# Designing a minibinder against a Priestia phosphoribosyltransferase domain protein

The target was a phosphoribosyltransferase domain-containing protein from Priestia, possibly just one domain of it. Its site comprised helical stretches around a hydrophobic patch, with polar and charged residues along the edges.

Target sequence: MDCQKWNDASFFNRSLYTYNDFMQSIIERFKFQGDYEIIQAFKEQWYKCYKKECNPKAILVPIPLTDERLYERGFNQSLALAELISDNIEMPLVRCSGTKQSKKNRRSRLAERLEFKVVDSSMVTNQEFLLIDDIYTTGATVRQAASCLQEAGARSVRSLTLIRA

Starting 69-residue binder: MKKLEKLLERLKKATNKSDARKLFVEILKEILKKFLENEDDDDDDEIEEELIEFFEEVYDAYKRVLKRR

The predicted pose of the binder on its target:
Amino acid sequence: MDCQKWNDASFFNRSLYTYNDFMQSIIERFKFQGDYEIIQAFKEQWYKCYKKECNPKAILVPIPLTDERLYERGFNQSLALAELISDNIEMPLVRCSGTKQSKKNRRSRLAERLEFKVVDSSMVTNQEFLLIDDIYTTGATVRQAASCLQEAGARSVRSLTLIRA
Amino acid sequence: MKKLEKLLERLKKATNKSDARKLFVEILKEILKKFLENEDDDDDDEIEEELIEFFEEVYDAYKRVLKRR
């Protein structure tokens, strides 16, 4: 399956904060120290951003972690952010890179296969989705996930992220 | 900063984890609000550094309460 063969003109992202030293400190504590309480401080502004910028009928899709990363971190931060918004959450994507080829050339494998796959096309066809993630940098992750959903028949895919770097 | 300093003193004196959690979240909300309000002002690098240092003190106090019993 080829990623990014399709146009991505319908995709756009909104972010609540701009990256700075303070936000780096907060995110590190959230992601790597297990200080889940930090997410509660974001809740009010995060929900307001969602209400202002996003379609309330869109199904929320947290960007998945690989199984390896989920095991290491113990939780999915994008799922935690989605749960602050609503219960209308689906997990139609799995992240495929890194876990199947642990031995040989990790650099080459990572460069070629940071892709997602749809696990159930019936969840995706003619639906509107809002991807949820913590950090938007180049947009490669959300665009790859959006392309995957669009190829499976999604009507619309947008993203909401906490911080834009 | 006077409100935030009072909240920090209350956090330092908290005797149970539920109160400490509420105070920590309240303090962090106020810090985040100040960052959002100050993004329009170009002169506030010193204020941002002050808020970062204050947060580190808040976080240390919070973790100390959580480690008790």
């Amino acid at each position: 399956m080829d990623c990014q063969k399709w146009n991505d003109a319908s995709f756009f992202n909104r972010s609540l904060y701009t990256y700075n030293d303070f936000m780096q400190s907060i995110i590190e504590r959230f992601k790597f120290q297990g200080d889940y309480e930090i997410i509660q401080a974001f809740k009010e502004q995060w929900y307001k951003c969602y209400k202002k910028e996003c379609n309330p009928k869109a199904i929320l899709v947290p960007i998945p972690l690989t199984d390896e990363r989920l095991y290491e971190r113990g939780f999915n931060q994008s799922l935690a952010l989605a749960e602050l918004i609503s219960d209308n959450i689906e997990m139609p994507l799995v992240r495929c890179s890194g876990t199947k080829q642990s031995k040989k050339n990790r650099r080459s494998r990572l460069a070629e296969r940071l892709e997602f796959k749809v696990v159930d096309s019936s969840m995706v066809t003619n639906q509107e989705f809002l991807l949820i993630d913590d950090i938007y940098t180049t947009g490669a992750t959300v665009r790859q996930a959006a392309s995957c959903l669009q190829e499976a028949g999604a009507r619309s895919v947008r993203s909401l992220t906490l911080i834009r770097a | 900063m006077k409100k935030l300093e009072k909240l920090l003193e209350r956090l330092k004196k908290a005797t149970n984890k539920s109160d400490a959690r509420k105070l920590f979240v309240e303090i962090l909300k106020e810090i985040l609000k100040k960052f959002l309000e100050n993004e329009d002002d170009d002169d506030d690098d010193e204020i941002e550094e002050e808020l970062i240092e204050f947060f580190e003190e808040v976080y240390d106090a919070y973790k100390r309460v959580l480690k008790r019993r």

All structures and binding effects were computed, and none was measured. Each mutant was compared with the parent, meaning the best design up to that point.

## Helix 2 and the flanking positions

Per the model, binder Arg21 to Glu together with Leu32 to Ile probably lowered affinity. Arg21 had rested against target Glu37, and Leu32 against target Tyr17, Phe22, Met23, Ala41 and Phe42. The mutant could not be placed reliably. Charge repulsion and altered packing were both plausible causes.

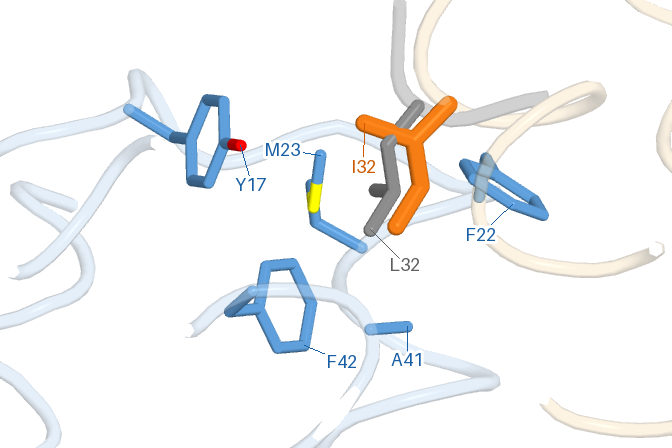
Binder Leu32 to Ile near target Tyr17, Phe22, Met23, Ala41 and Phe42, with the old side chain gray, the new one orange and target residues blue. Dashes in these pictures mark polar contacts in a single prediction; the text goes by what most predictions agree on, which may be fewer bonds.

Benchmarked against the parent, the mutant combining Leu32 to Glu and Leu36 to Lys ranked lower for predicted binding. Leu36 had lain against target Tyr17 and Gln45. No dependable pose emerged, perhaps because two charges had replaced leucines on a largely nonpolar surface.

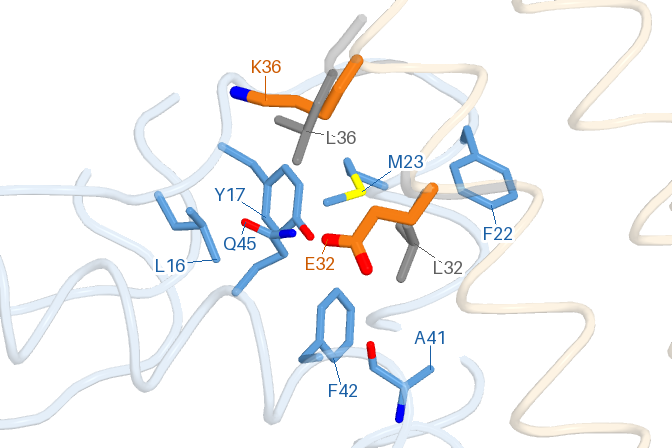
Leu32 to Glu and Leu36 to Lys, laid onto the parent's pose, near target Tyr17, Met23, Phe42 and Gln45.

For this binder, Glu48 to Ile in helix 3 was predicted to hinder binding. Glu48 had made no lasting target contact and the mutant's pose was uncertain, so the contacts offered no explanation.

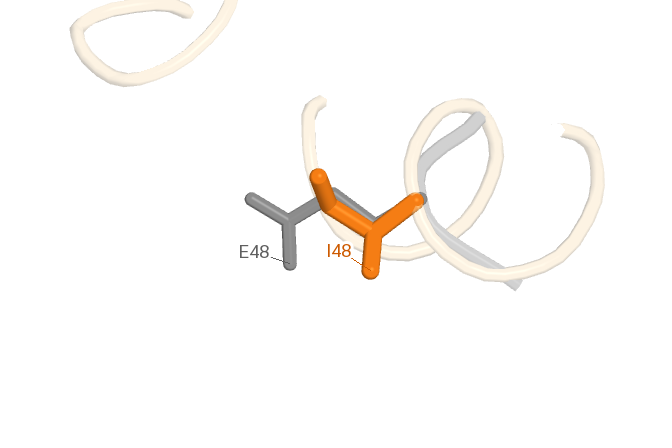
Glu48 to Ile, with no target residue close enough to draw.

According to the model, Glu39 to Phe probably lowered affinity sharply. This binder loop residue had only grazed target Thr18, and the mutant found no convincing pose. A bulky aromatic ring may have suited that polar edge poorly.

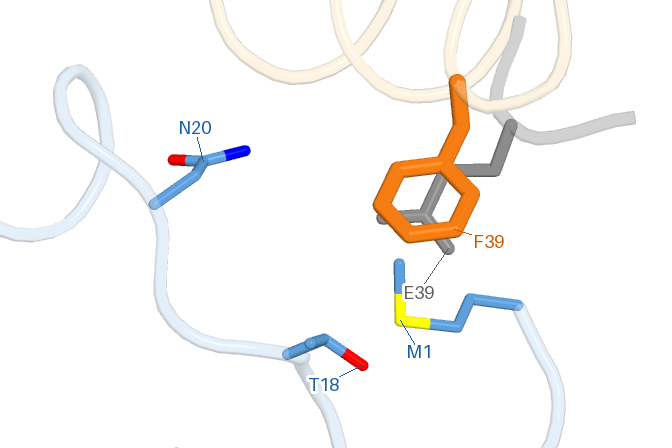
Glu39 to Phe near target Thr18 and Asn20.

Against the parent, the Phe35 to Gln mutant ranked higher for predicted binding and was carried forward. Phe35 had contacted target Phe22, whereas glutamine touched both Phe22 and Met23. Binder Leu36 also reached target Leu16, and binder Glu48 hydrogen-bonded to the backbone of target Asp21, although this brought two negative charges close. The slimmer, flexible side chain may have let the binder settle more closely.

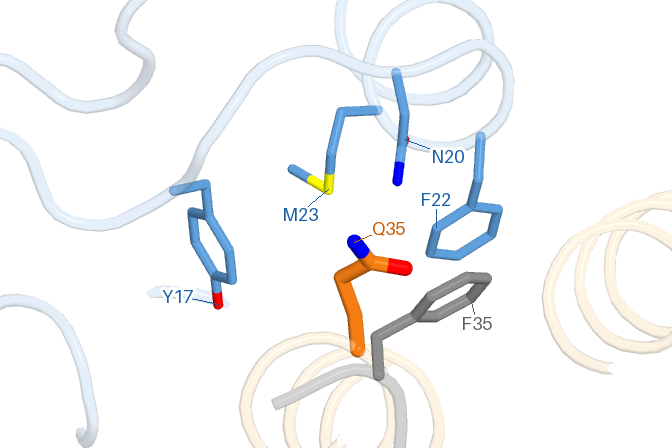
Phe35 to Gln near target Tyr17, Asn20, Phe22 and Met23.

## The hydrophobic center

Leu28 to Gln with Glu39 to Ser was predicted to hinder binding severely. In the parent, Leu28 sat against target Ile38 and Ala41, while Glu39 now hydrogen-bonded to the backbone of target Thr18. The mutant had no trustworthy pose. Glutamine may have been too polar for its patch, or serine too short to reach the backbone.

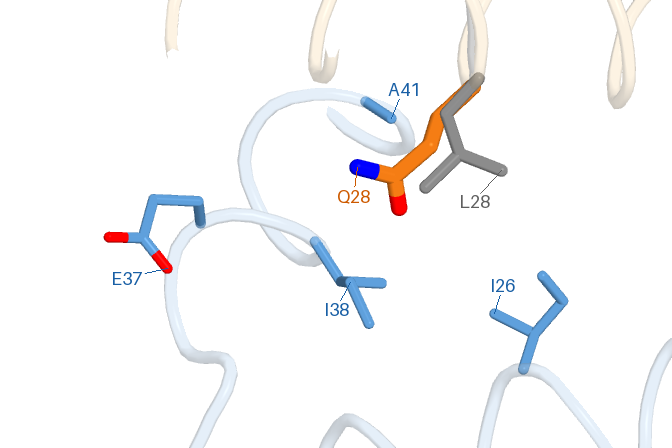
Leu28 to Gln, laid onto the parent's pose, near target Ile26, Glu37, Ile38 and Ala41.

Per the model, Ile31 to Val probably left affinity about unchanged, and the parent was retained. Both side chains touched target Phe22, suggesting that isoleucine's extra carbon added little.

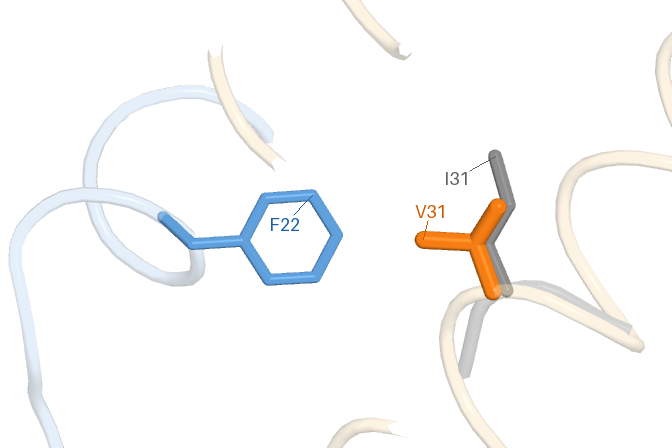
Ile31 to Val beside target Phe22.

The Leu28 to Arg mutant ranked far below the parent for predicted binding. No credible pose was found once the leucine facing target Ile38 and Ala41 was replaced. A long, charged side chain was probably hard to bury there.

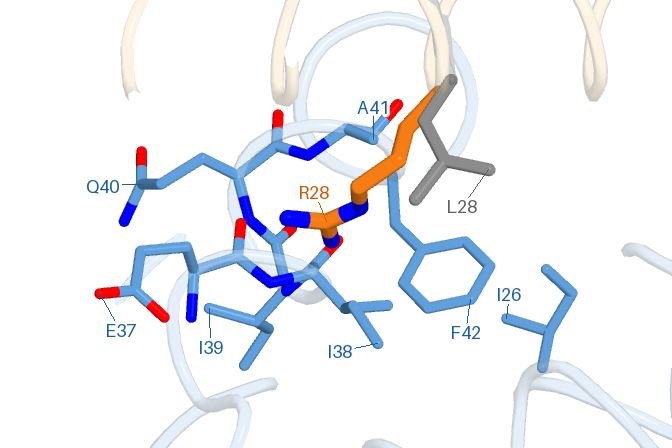
Leu28 to Arg, laid onto the parent's pose, near target Ile26, Ile38, Ala41 and Phe42.

For this binder, Leu28 to Gln with Phe55 to Tyr was expected to hinder binding. Phe55, in helix 3, had covered target Phe22, Ile26 and Arg29. Both edits added polar groups to packing positions, but the mutant's placement was unreliable and their effects could not be separated.

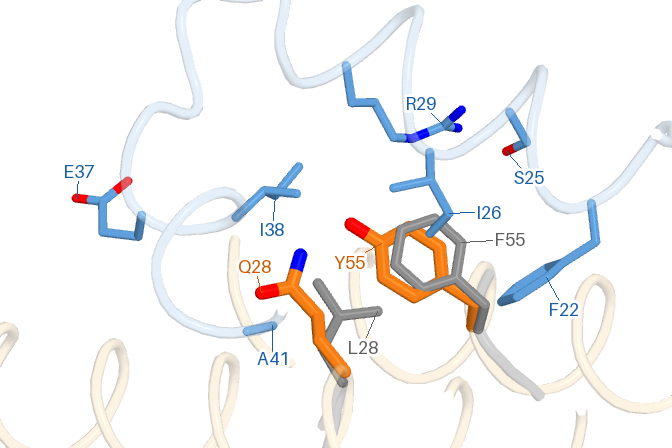
Phe55 to Tyr and Leu28 to Gln, laid onto the parent's pose, near target Phe22, Ile26, Arg29, Ile38 and Ala41.

The model indicated that Leu32 to Trp probably lowered affinity greatly. The parent's leucine nestled among target Tyr17, Met23, Ala41 and Phe42, and the mutant lacked a well-defined pose. Tryptophan was likely too large for this pocket.

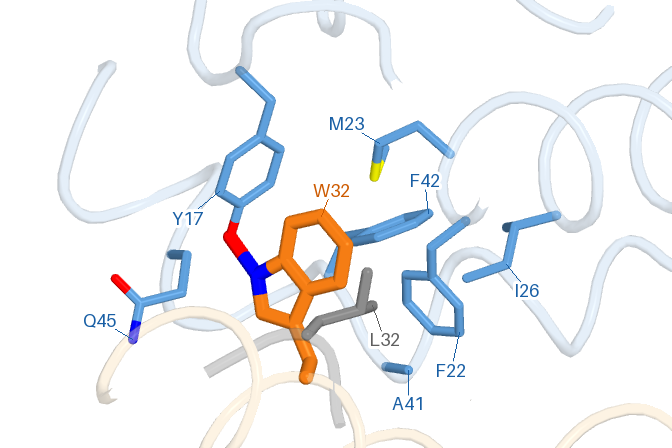
Leu32 to Trp among target Tyr17, Met23, Ala41 and Phe42.

Benchmarked against the parent, Leu32 to Ile on its own ranked far lower for predicted binding, again without a reliable pose. Isoleucine matches leucine in size and hydrophobicity but branches nearer the backbone, so the pocket appeared to select for shape as well.

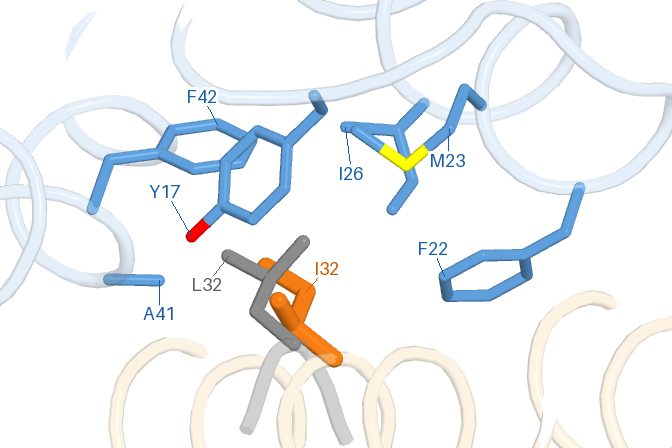
Leu32 to Ile among target Tyr17, Met23, Ala41 and Phe42.

Ile31 to Leu was predicted to help binding greatly, and this mutant became the parent. Position 31 still touched only target Phe22, but other contacts shifted. Binder Leu32 reached target Ile26, binder Gln35 hydrogen-bonded to target Asn20, and binder Phe55 met target Ser25. Binder Glu48 lost a hydrogen bond to the backbone of target Phe22. Since isoleucine and valine had performed alike, moving the branch away from the backbone may have improved how the helix was seated.

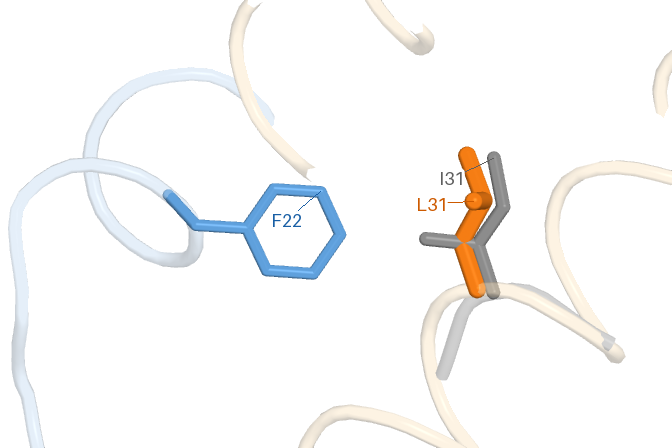
Ile31 to Leu beside target Phe22.

## The rim and outer surface

Per the model, Lys29 to Glu, Ile52 to Lys and Arg69 to Asn together probably boosted affinity, and all three were kept. Position 29 remained against target Ala41, position 52 remained against target Asp21 and Phe22, and position 69 stayed out of steady contact. Lysine may have complemented Asp21, but no salt bridge appeared, and the unchanged contacts did not explain the gain.

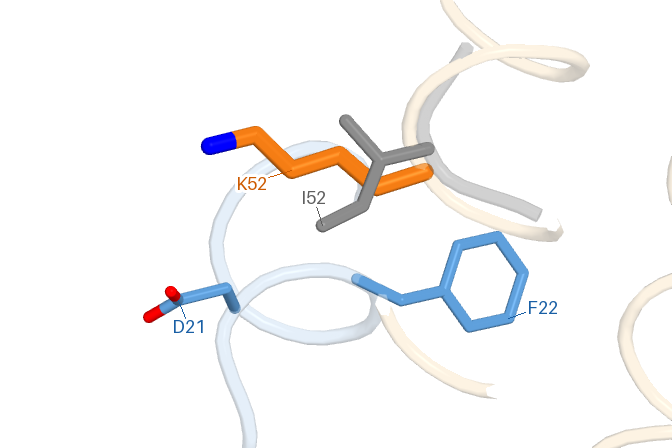
Ile52 to Lys near target Asp21 and Phe22.

The mutant pairing Glu39 to Gln with Glu48 to Ile ranked above the parent for predicted binding and replaced it. Glu39 had touched target Tyr17 and Thr18, hydrogen-bonding to both the side chain and backbone of Thr18. Gln39 lost the side-chain bond but added one to the backbone of target Leu16, plausibly because an amide can donate hydrogen bonds as well as accept them. Binder Gln35 also gained contact with Tyr17 and a bond to the Thr18 backbone.

Ile48 stayed against target Asn20, shedding both the glutamate's backbone bond to target Asp21 and the like-charge pairing with it, although binder Glu49 now approached Asp21. Glu48 to Ile alone had hurt the starting design's predicted binding, so it either depended on context or was outweighed by its partner edit.

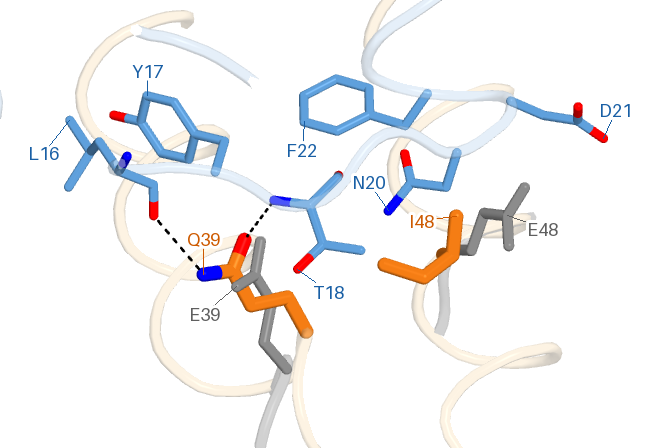
Glu39 to Gln and Glu48 to Ile near target Leu16, Tyr17, Thr18, Asn20 and Asp21.

For this binder, combining Leu28 to Ala, Lys33 to Met and Gln39 to Leu was predicted to hinder binding severely. Leu28 had contacted target Ile26, Ile38 and Ala41, whereas alanine merely brushed target Phe42. Met33 lost lysine's faint contact with target Glu44 and Gln45, and Leu39 lost the hold on the target loop. Binder Gln35 let go of target Tyr17 and Thr18, and binder Phe24 of target Glu37. A salt bridge formed between binder Glu56 and target Arg29, but evidently could not offset the lost packing and hydrogen bonds.

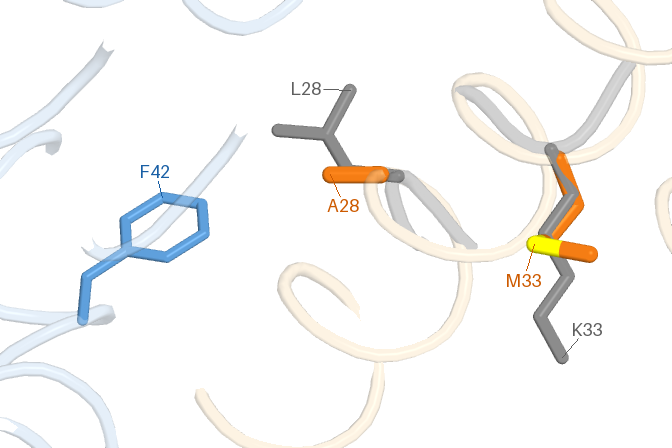
Leu28 to Ala and Lys33 to Met, with the parent laid onto the mutant's pose, near target Phe42.

According to the model, Lys6 to Glu probably did not alter affinity, and it was not kept. This helix 1 position had no steady target contact with either charge.

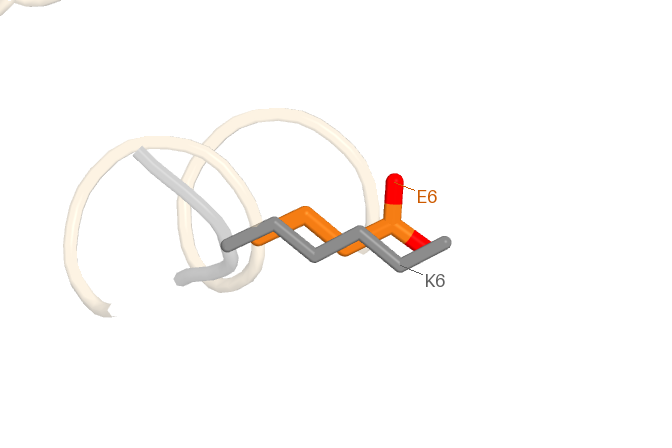
Lys6 to Glu, with no target residue close enough to draw.

## The interface as a whole

The best design carried Lys29 to Glu, Ile31 to Leu, Phe35 to Gln, Glu39 to Gln, Glu48 to Ile, Ile52 to Lys and Arg69 to Asn. It ranked far above the start for predicted binding, with a confidently modelled interface.

Final sequence: MKKLEKLLERLKKATNKSDARKLFVEILEELLKKQLENQDDDDDDEIIEELKEFFEEVYDAYKRVLKRN

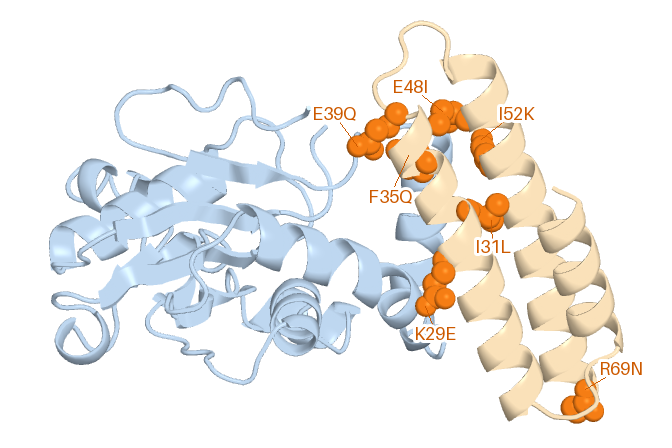
The final complex, with the target pale blue, the binder pale orange and side chains that differ from the start as orange spheres.

The predictions favored a leucine core on binder helix 2: Leu28 against target Ile26, Ile38 and Ala41, Leu31 against target Phe22, and Leu32 among target Tyr17, Met23, Ala41 and Phe42. Binder Phe24, Val25, Leu36, Leu51 and Phe55 extended this nonpolar surface. Beside it, the predictions favored glutamines at binder positions 35 and 39, hydrogen-bonding to the target loop at Leu16, Thr18 and Asn20. On the other flank, binder Tyr59 and Lys63 engaged target Asp35, and binder Tyr62 bonded to target Glu37, though these were never varied.

The predictions argued against arginine at binder position 28, isoleucine or tryptophan at 32, branching near the backbone at 31, and phenylalanine at 39. Polar or small residues at 28, and charges at 32 and 36, also looked unfavorable, but were tried only in combinations.